# Fitting a nanobody to an acidic site on a Tudor domain protein

A surface rich in aspartate and glutamate is a difficult thing to bind. Carboxylates hold water tightly, and a binder that covers them must make up for that water with polar contacts of its own. The target here, hypervirulence associated protein TUDOR domain-containing protein, presents such a surface, built mostly from loops and a short helix.

Target sequence, possibly one domain of the full protein: MSEEFKQGDKVEWKTSQGKTTGEVEKKLTSPTEIKGHHVAASKDHPEYLVKSEKTGKEAAHKPDALDKVEE

Starting nanobody: QVQLVETGGGLVQPGGSLRLSCTASGFDFSYYSMNWVRQAPGKGLEWLSRIHGSYGDTKYADSVKGRFTISRDNAKNTLYLQMNSLQPDDTAVYFCARNGLLATTNVKKLASWGQGTQVTVSS

Modelled complex:
């Protein structure tokens, strides 16, 4: 059906400390600033705002950096 | 337009090795996860491996873990599958396939497919 991440999807990604999990907050399709960091998202190369379930911190990631967790 | 072309298939003896290549064009190769999938004679599609473009993280099906190694060279727009310790059960058409935005291992959700390359393991 959909080939995109949706708000609320449980995802995991790699950090310097190992893999972590969280949820997708929203899709970013234009340049924006997230917590003081420039995010060069575009319509052709969107990024996703995710929130860590462990720390509550938000970050933007390319879809290719995220794995959807089945549960 | 997206194009994926597999090469490197052929006939190999049991216990042998083979390296498959998949050359990509028509899209920003490094932005997308890439997959290898095979179809044995008379069987359905079996997902084998995925590699992320951004960090190069890999995943493998249990049936090939430890024997197959996925890799990519983003500068050459090329995906690879190193296959070692090949057995007759590995005989199949091998496809490379690109994810959409979702980095899934579900073959029904893979966005673009090559035409496949035949691998035959027989003495």

All structures and binding outcomes below are computed predictions, and none has been measured. Numbering runs sequentially along each chain and follows no antibody scheme. Each candidate carries script-chosen substitutions and is compared with the running best, which at first is the starting nanobody.

## 1. Positions 52 and 103

This candidate combines H to K at position 52, in CDR2, with A to K at position 103, in CDR3. Binder H52 rests against target D64 and hydrogen bonds to its backbone and to D67. Binder A103 only grazes target L66 and D67.

Predicted binding is stronger, making this the running best. Both lysines form salt bridges with target D67, while binder R50 loses its own. K103 also hydrogen bonds to the target backbone at P63, D64 and L66. Positive charge plausibly suits this acidic patch, but neither substitution can be credited alone.

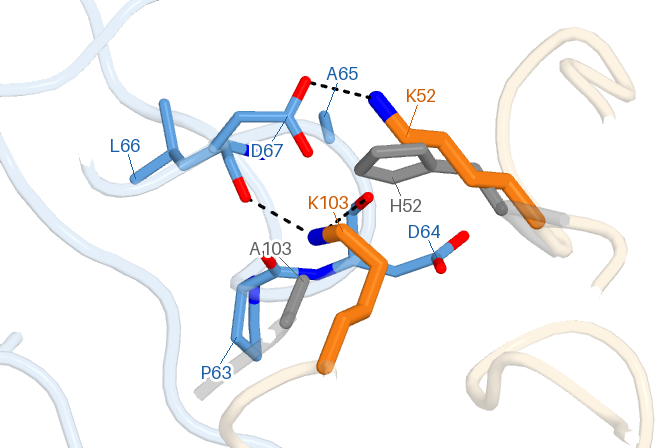
H to K at position 52 and A to K at position 103 beside target P63 through D67, with old side chains gray, new ones orange and target residues blue. The close-ups each come from a single predicted structure, whose polar contacts are dashed; the discussion ignores those that don't recur across predictions.

## 2. Position 33

The substitution is S to Y at position 33, in CDR1, where serine lightly touches target D64.

Predicted binding is far weaker, and serine stays. The complex cannot be placed reliably, so its contacts are unknown. A large ring may not fit so close to the target helix.

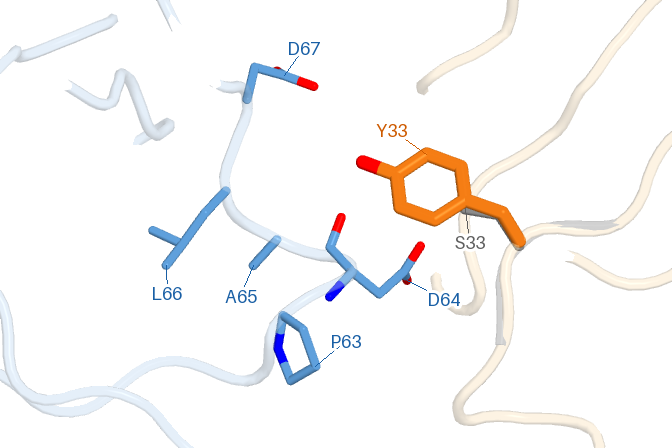
S to Y at position 33, laid onto the earlier design's pose, with target P63 through D67.

## 3. Positions 33 and 53

Here S to D at position 33 accompanies G to F at position 53. Binder S33 brushes target D64, and G53 hydrogen bonds to that residue through its backbone.

The pair gives far weaker predicted binding and is dropped. No dependable pose emerges. Repulsion between aspartates and crowding by phenylalanine are both possible causes, and this candidate cannot separate them.

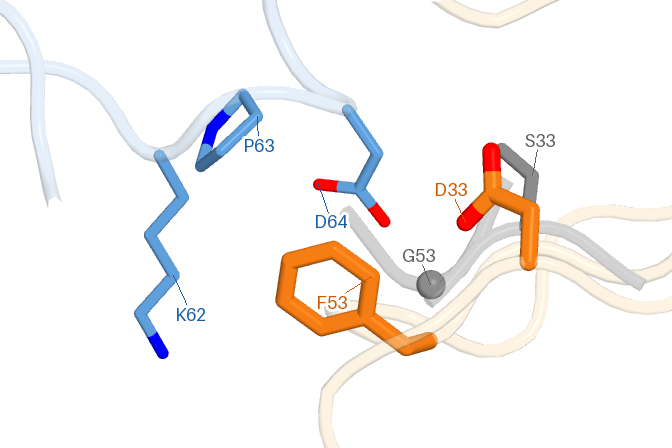
S to D at position 33 and G to F at position 53, with target K62, P63 and D64.

## 4. Position 31

In CDR1, the substitution is Y to H at position 31. The tyrosine lies against target H45, K62 and P63 and hydrogen bonds to the backbone of P46.

With histidine, predicted binding is far weaker, so tyrosine remains. The new arrangement is uncertain, but a shorter ring probably cannot both cover this surface and reach the target backbone.

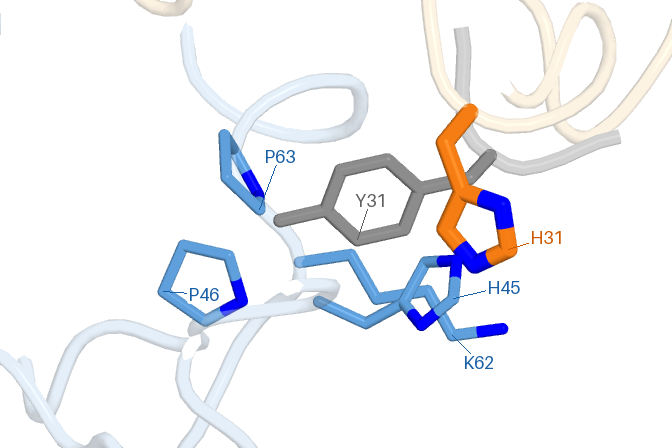
Y to H at position 31, with target H45, P46, K62 and P63.

## 5. Position 101

This candidate changes L to W at position 101, a CDR3 residue that contacts target E4 and P63.

Predicted binding is weaker, and leucine is kept. There is no trustworthy pose to inspect. Both side chains are hydrophobic, which suggests that tryptophan's size or rigid shape is the difficulty.

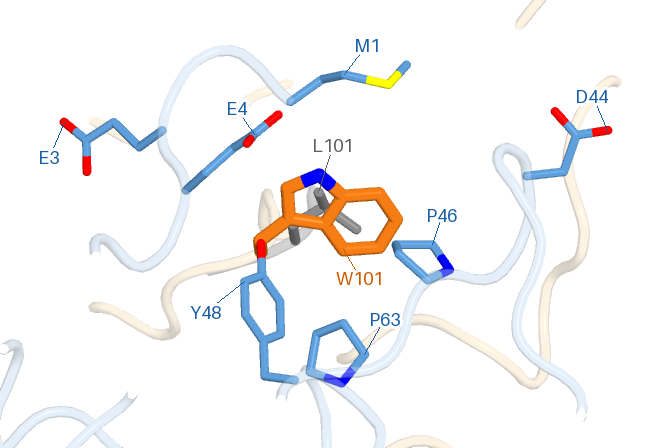
L to W at position 101, with target residues including E4, P46 and P63.

## 6. Position 55

The substitution is Y to D at position 55, in CDR2. The tyrosine leans on target K14 and A65 and hydrogen bonds to their backbones.

Predicted binding becomes stronger, and the running best takes on D55. The aspartate forms a salt bridge with target K14, which sits on a strand. Local charge pairing appears to outweigh the lost ring contacts, even at a mostly acidic site.

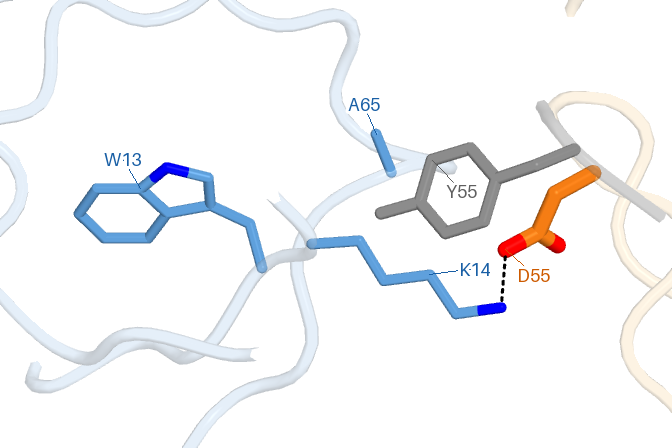
Y to D at position 55, with target W13, K14 and A65.

## 7. Positions 103 and 109

CDR3 receives K to A at position 103 and K to G at position 109. Binder K103 has a salt bridge with target D67 and hydrogen bonds to the backbone of D64 and L66. Binder K109 pairs with target E3.

Predicted binding is stronger, and both substitutions carry forward. The restored A103 sits against target D64, G109 makes no lasting contact, and binder K52 gains a hydrogen bond to the D64 backbone. The lost salt bridges may not have repaid the cost of dehydrating and ordering the lysines, though the separate effects are unknown.

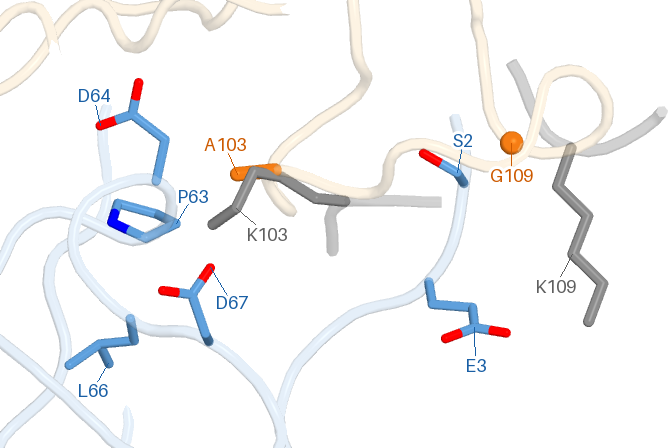
K to A at position 103 and K to G at position 109, with target residues including E3, D64 and D67.

## 8. Position 102

Next comes L to Y at position 102, in CDR3. The leucine nestles against target E3 and F5.

The result is weaker predicted binding, leaving the running best unchanged. Tyrosine keeps those contacts, adds target E4, Y48 and P63, and hydrogen bonds to Y48. These contacts do not explain the loss: touching more of the target need not improve a design.

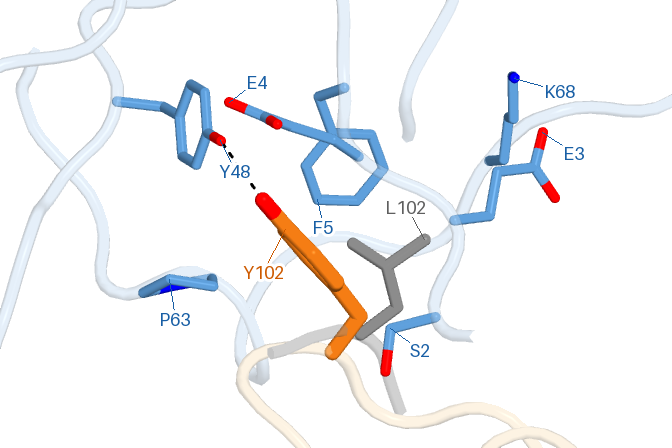
L to Y at position 102, with target residues including E3, F5, Y48 and P63.

## 9. Positions 28 and 102

This candidate pairs D to G at position 28, in CDR1, with L to I at position 102. Binder D28 contacts target H45, and binder L102 contacts target E3 and F5.

Predicted binding is about the same, and neither substitution is adopted. Glycine scarcely reaches H45, while isoleucine lies along target E3, E4 and F5. Both changes may be tolerated, or their effects may cancel.

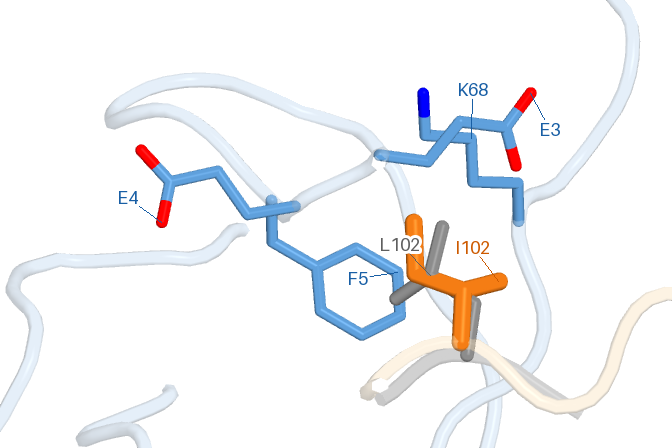
L to I at position 102, with target E3, E4, F5 and K68.

## 10. Positions 31 and 109

The substitutions are Y to N at position 31 and G to I at position 109. Binder Y31 covers target H45 and P63 and hydrogen bonds to the P46 backbone. G109 has no steady partner.

Predicted binding is far weaker, and the candidate is set aside without a reliable pose. Given candidate 4, loss of the tyrosine is the likelier cause, although isoleucine could contribute.

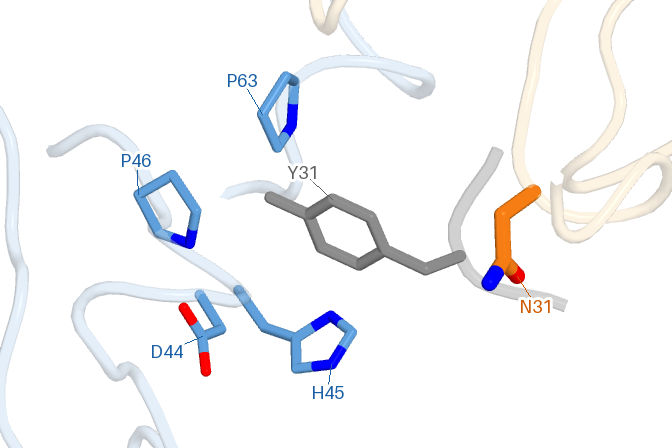
Y to N at position 31, with target D44, H45, P46 and P63.

## 11. Positions 54 and 102

Here S to E at position 54 joins L to Y at position 102. Binder S54, in CDR2, hydrogen bonds to target D64 through both backbone and side chain, and touches A65. Binder L102 rests on target E3 and F5.

Together they make predicted binding far weaker, and neither is kept. Y102 repeats its contacts from candidate 8, while E54 loses the hydrogen bonds and puts negative charge beside target D64. Since tyrosine alone costs less, glutamate probably accounts for the extra loss.

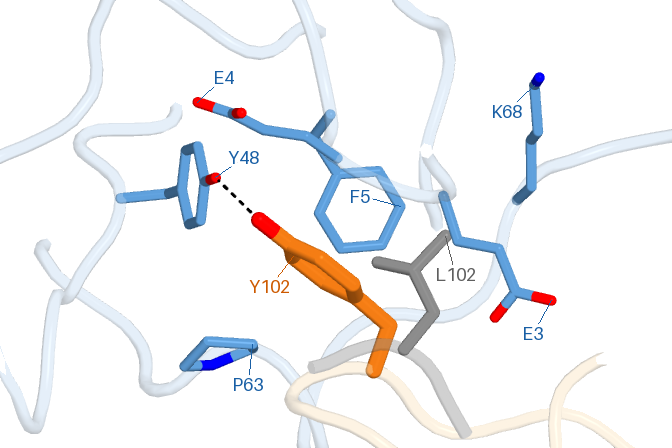
L to Y at position 102, with target E3, E4, F5, Y48, P63 and K68.

## 12. Position 52

The substitution is K to R at position 52. Lysine lies against target D64, hydrogen bonds to its backbone and forms a salt bridge with D67.

Arginine gives weaker predicted binding, so lysine stays. The same contacts persist and offer no explanation. Perhaps the broad guanidinium group fits less comfortably than a compact amine.

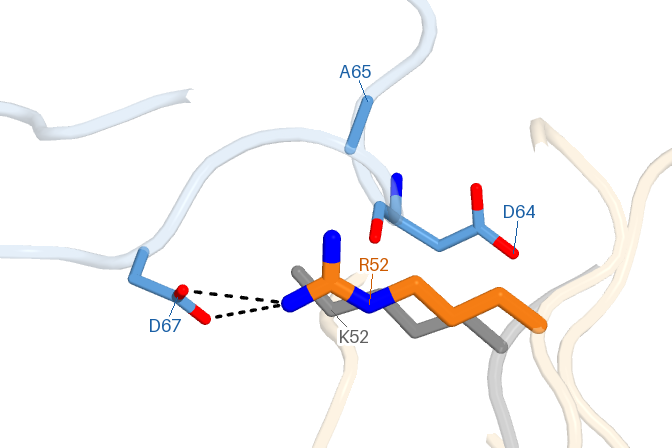
K to R at position 52, with target D64, A65 and D67.

## 13. Position 52

The same lysine, engaged with target D64 and D67, now changes from K to L at position 52.

Predicted binding is weaker, and the running best stands. Leucine still touches D64 but forms neither the hydrogen bond nor the salt bridge. Binder S33 also loses a backbone hydrogen bond to D64. A hydrocarbon chain alone seems insufficient here.

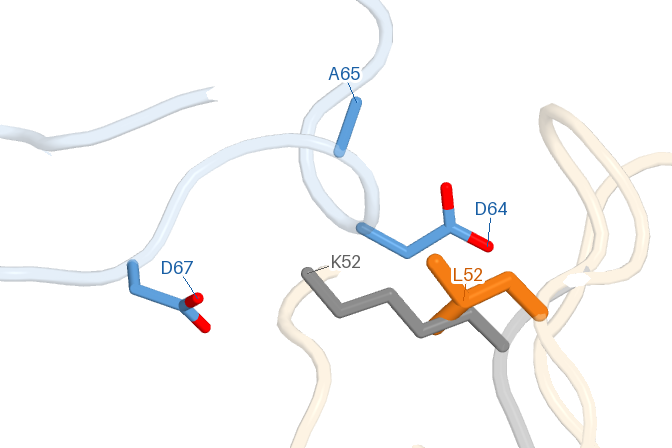
K to L at position 52, with target D64, A65 and D67.

## 14. Position 54

This candidate carries S to K at position 54. Serine contacts target A65 and offers both its hydroxyl and its backbone to D64.

Predicted binding turns out weaker, and serine is retained. Lysine keeps only the backbone hydrogen bond and forms no salt bridge. Binder S33 and A103 lose contacts with D64, although D28 and Y31 gain some around target H45. With candidate 11, this suggests that a short, well-placed donor matters more here than charge.

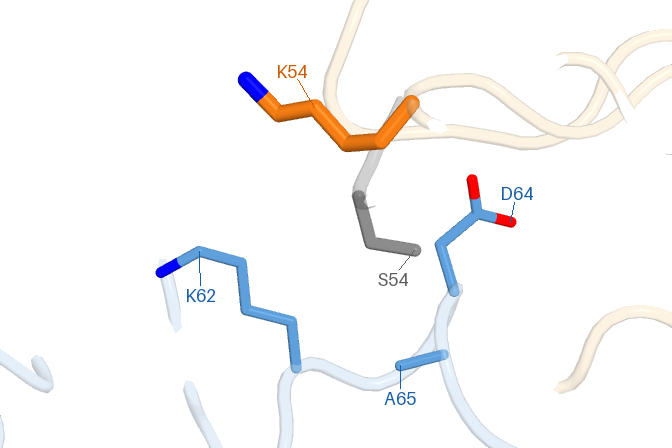
S to K at position 54, with target K62, D64 and A65.

## 15. Position 31

The substitution is Y to S at position 31, where tyrosine spans target H45, P63 and the P46 backbone.

Predicted binding is far weaker, no convincing pose is found, and tyrosine stays. Serine also has a hydroxyl, but presumably lacks the reach and contact surface that the ring provides.

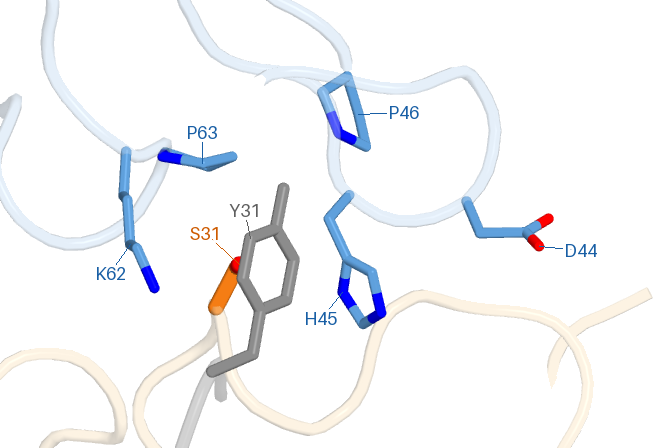
Y to S at position 31, with target D44, H45, P46, K62 and P63.

## 16. Position 28

This candidate changes D to N at position 28, where the aspartate rests against target H45.

Predicted binding is stronger, and N28 enters the running best. Asparagine keeps the H45 contact, and binder Y31 regains contact with target K62. A neutral side chain of similar shape may ease repulsion from the acidic surface. Glycine in candidate 9 also removes the charge, but largely gives up the contact.

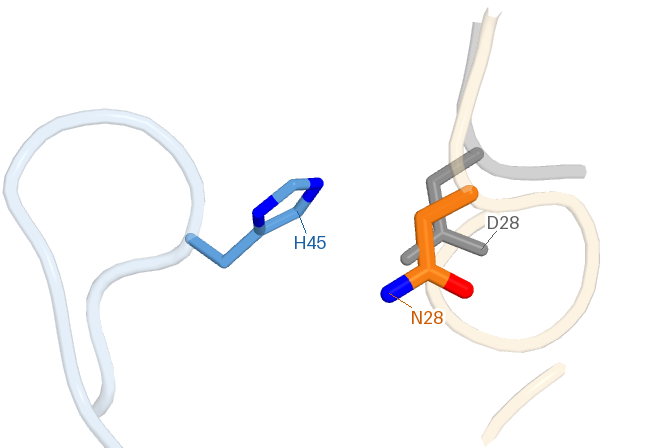
D to N at position 28, with target H45.

## What this target wants from a binder

The best design overall is candidate 16: QVQLVETGGGLVQPGGSLRLSCTASGFNFSYYSMNWVRQAPGKGLEWLSRIKGSDGDTKYADSVKGRFTISRDNAKNTLYLQMNSLQPDDTAVYFCARNGLLATTNVKGLASWGQGTQVTVSS

It differs from the start by carrying N28, K52, D55 and G109. Its predicted binding is far stronger, and the interface is modelled with moderate confidence.

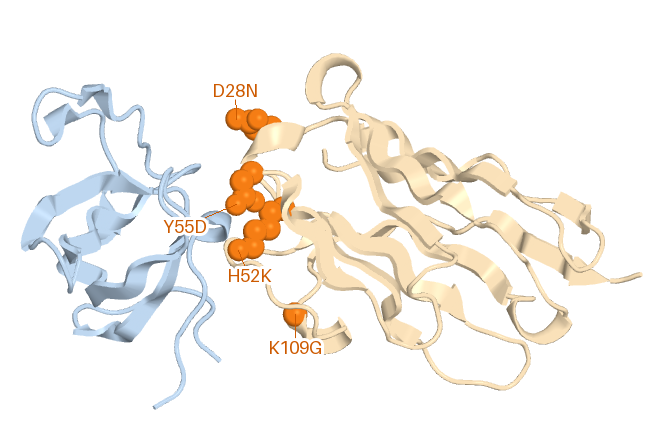
The whole final complex, with the target pale blue, the binder pale orange and side chains that differ from the start as orange spheres.

The predictions favor surrounding target D64 with hydrogen bonds from small binder residues, namely S33, G53 and S54. Beside them, lysine at position 52 links the D64 backbone to target D67 and is preferred to arginine or leucine. An acidic CDR2 residue near target K14 is also favored, though the pairing varies: D55 makes the salt bridge in candidate 6, and D57 makes it in the final model.

Binder Y31 appears to anchor the patch formed by target H45, P46, K62 and P63, since every candidate lacking it has far weaker predicted binding. Neutral N28 suits the neighboring contact with H45. In CDR3, the predictions favor aliphatic side chains: L101 against target P46 and P63, L102 along E3 to F5, and A103 beside D64.

The predictions argue against large rings at binder positions 33, 101 and 102, and against long, charged side chains at position 54. They favor positive charge where it fits a particular partner, and the target's acidity alone is not a reason to add more.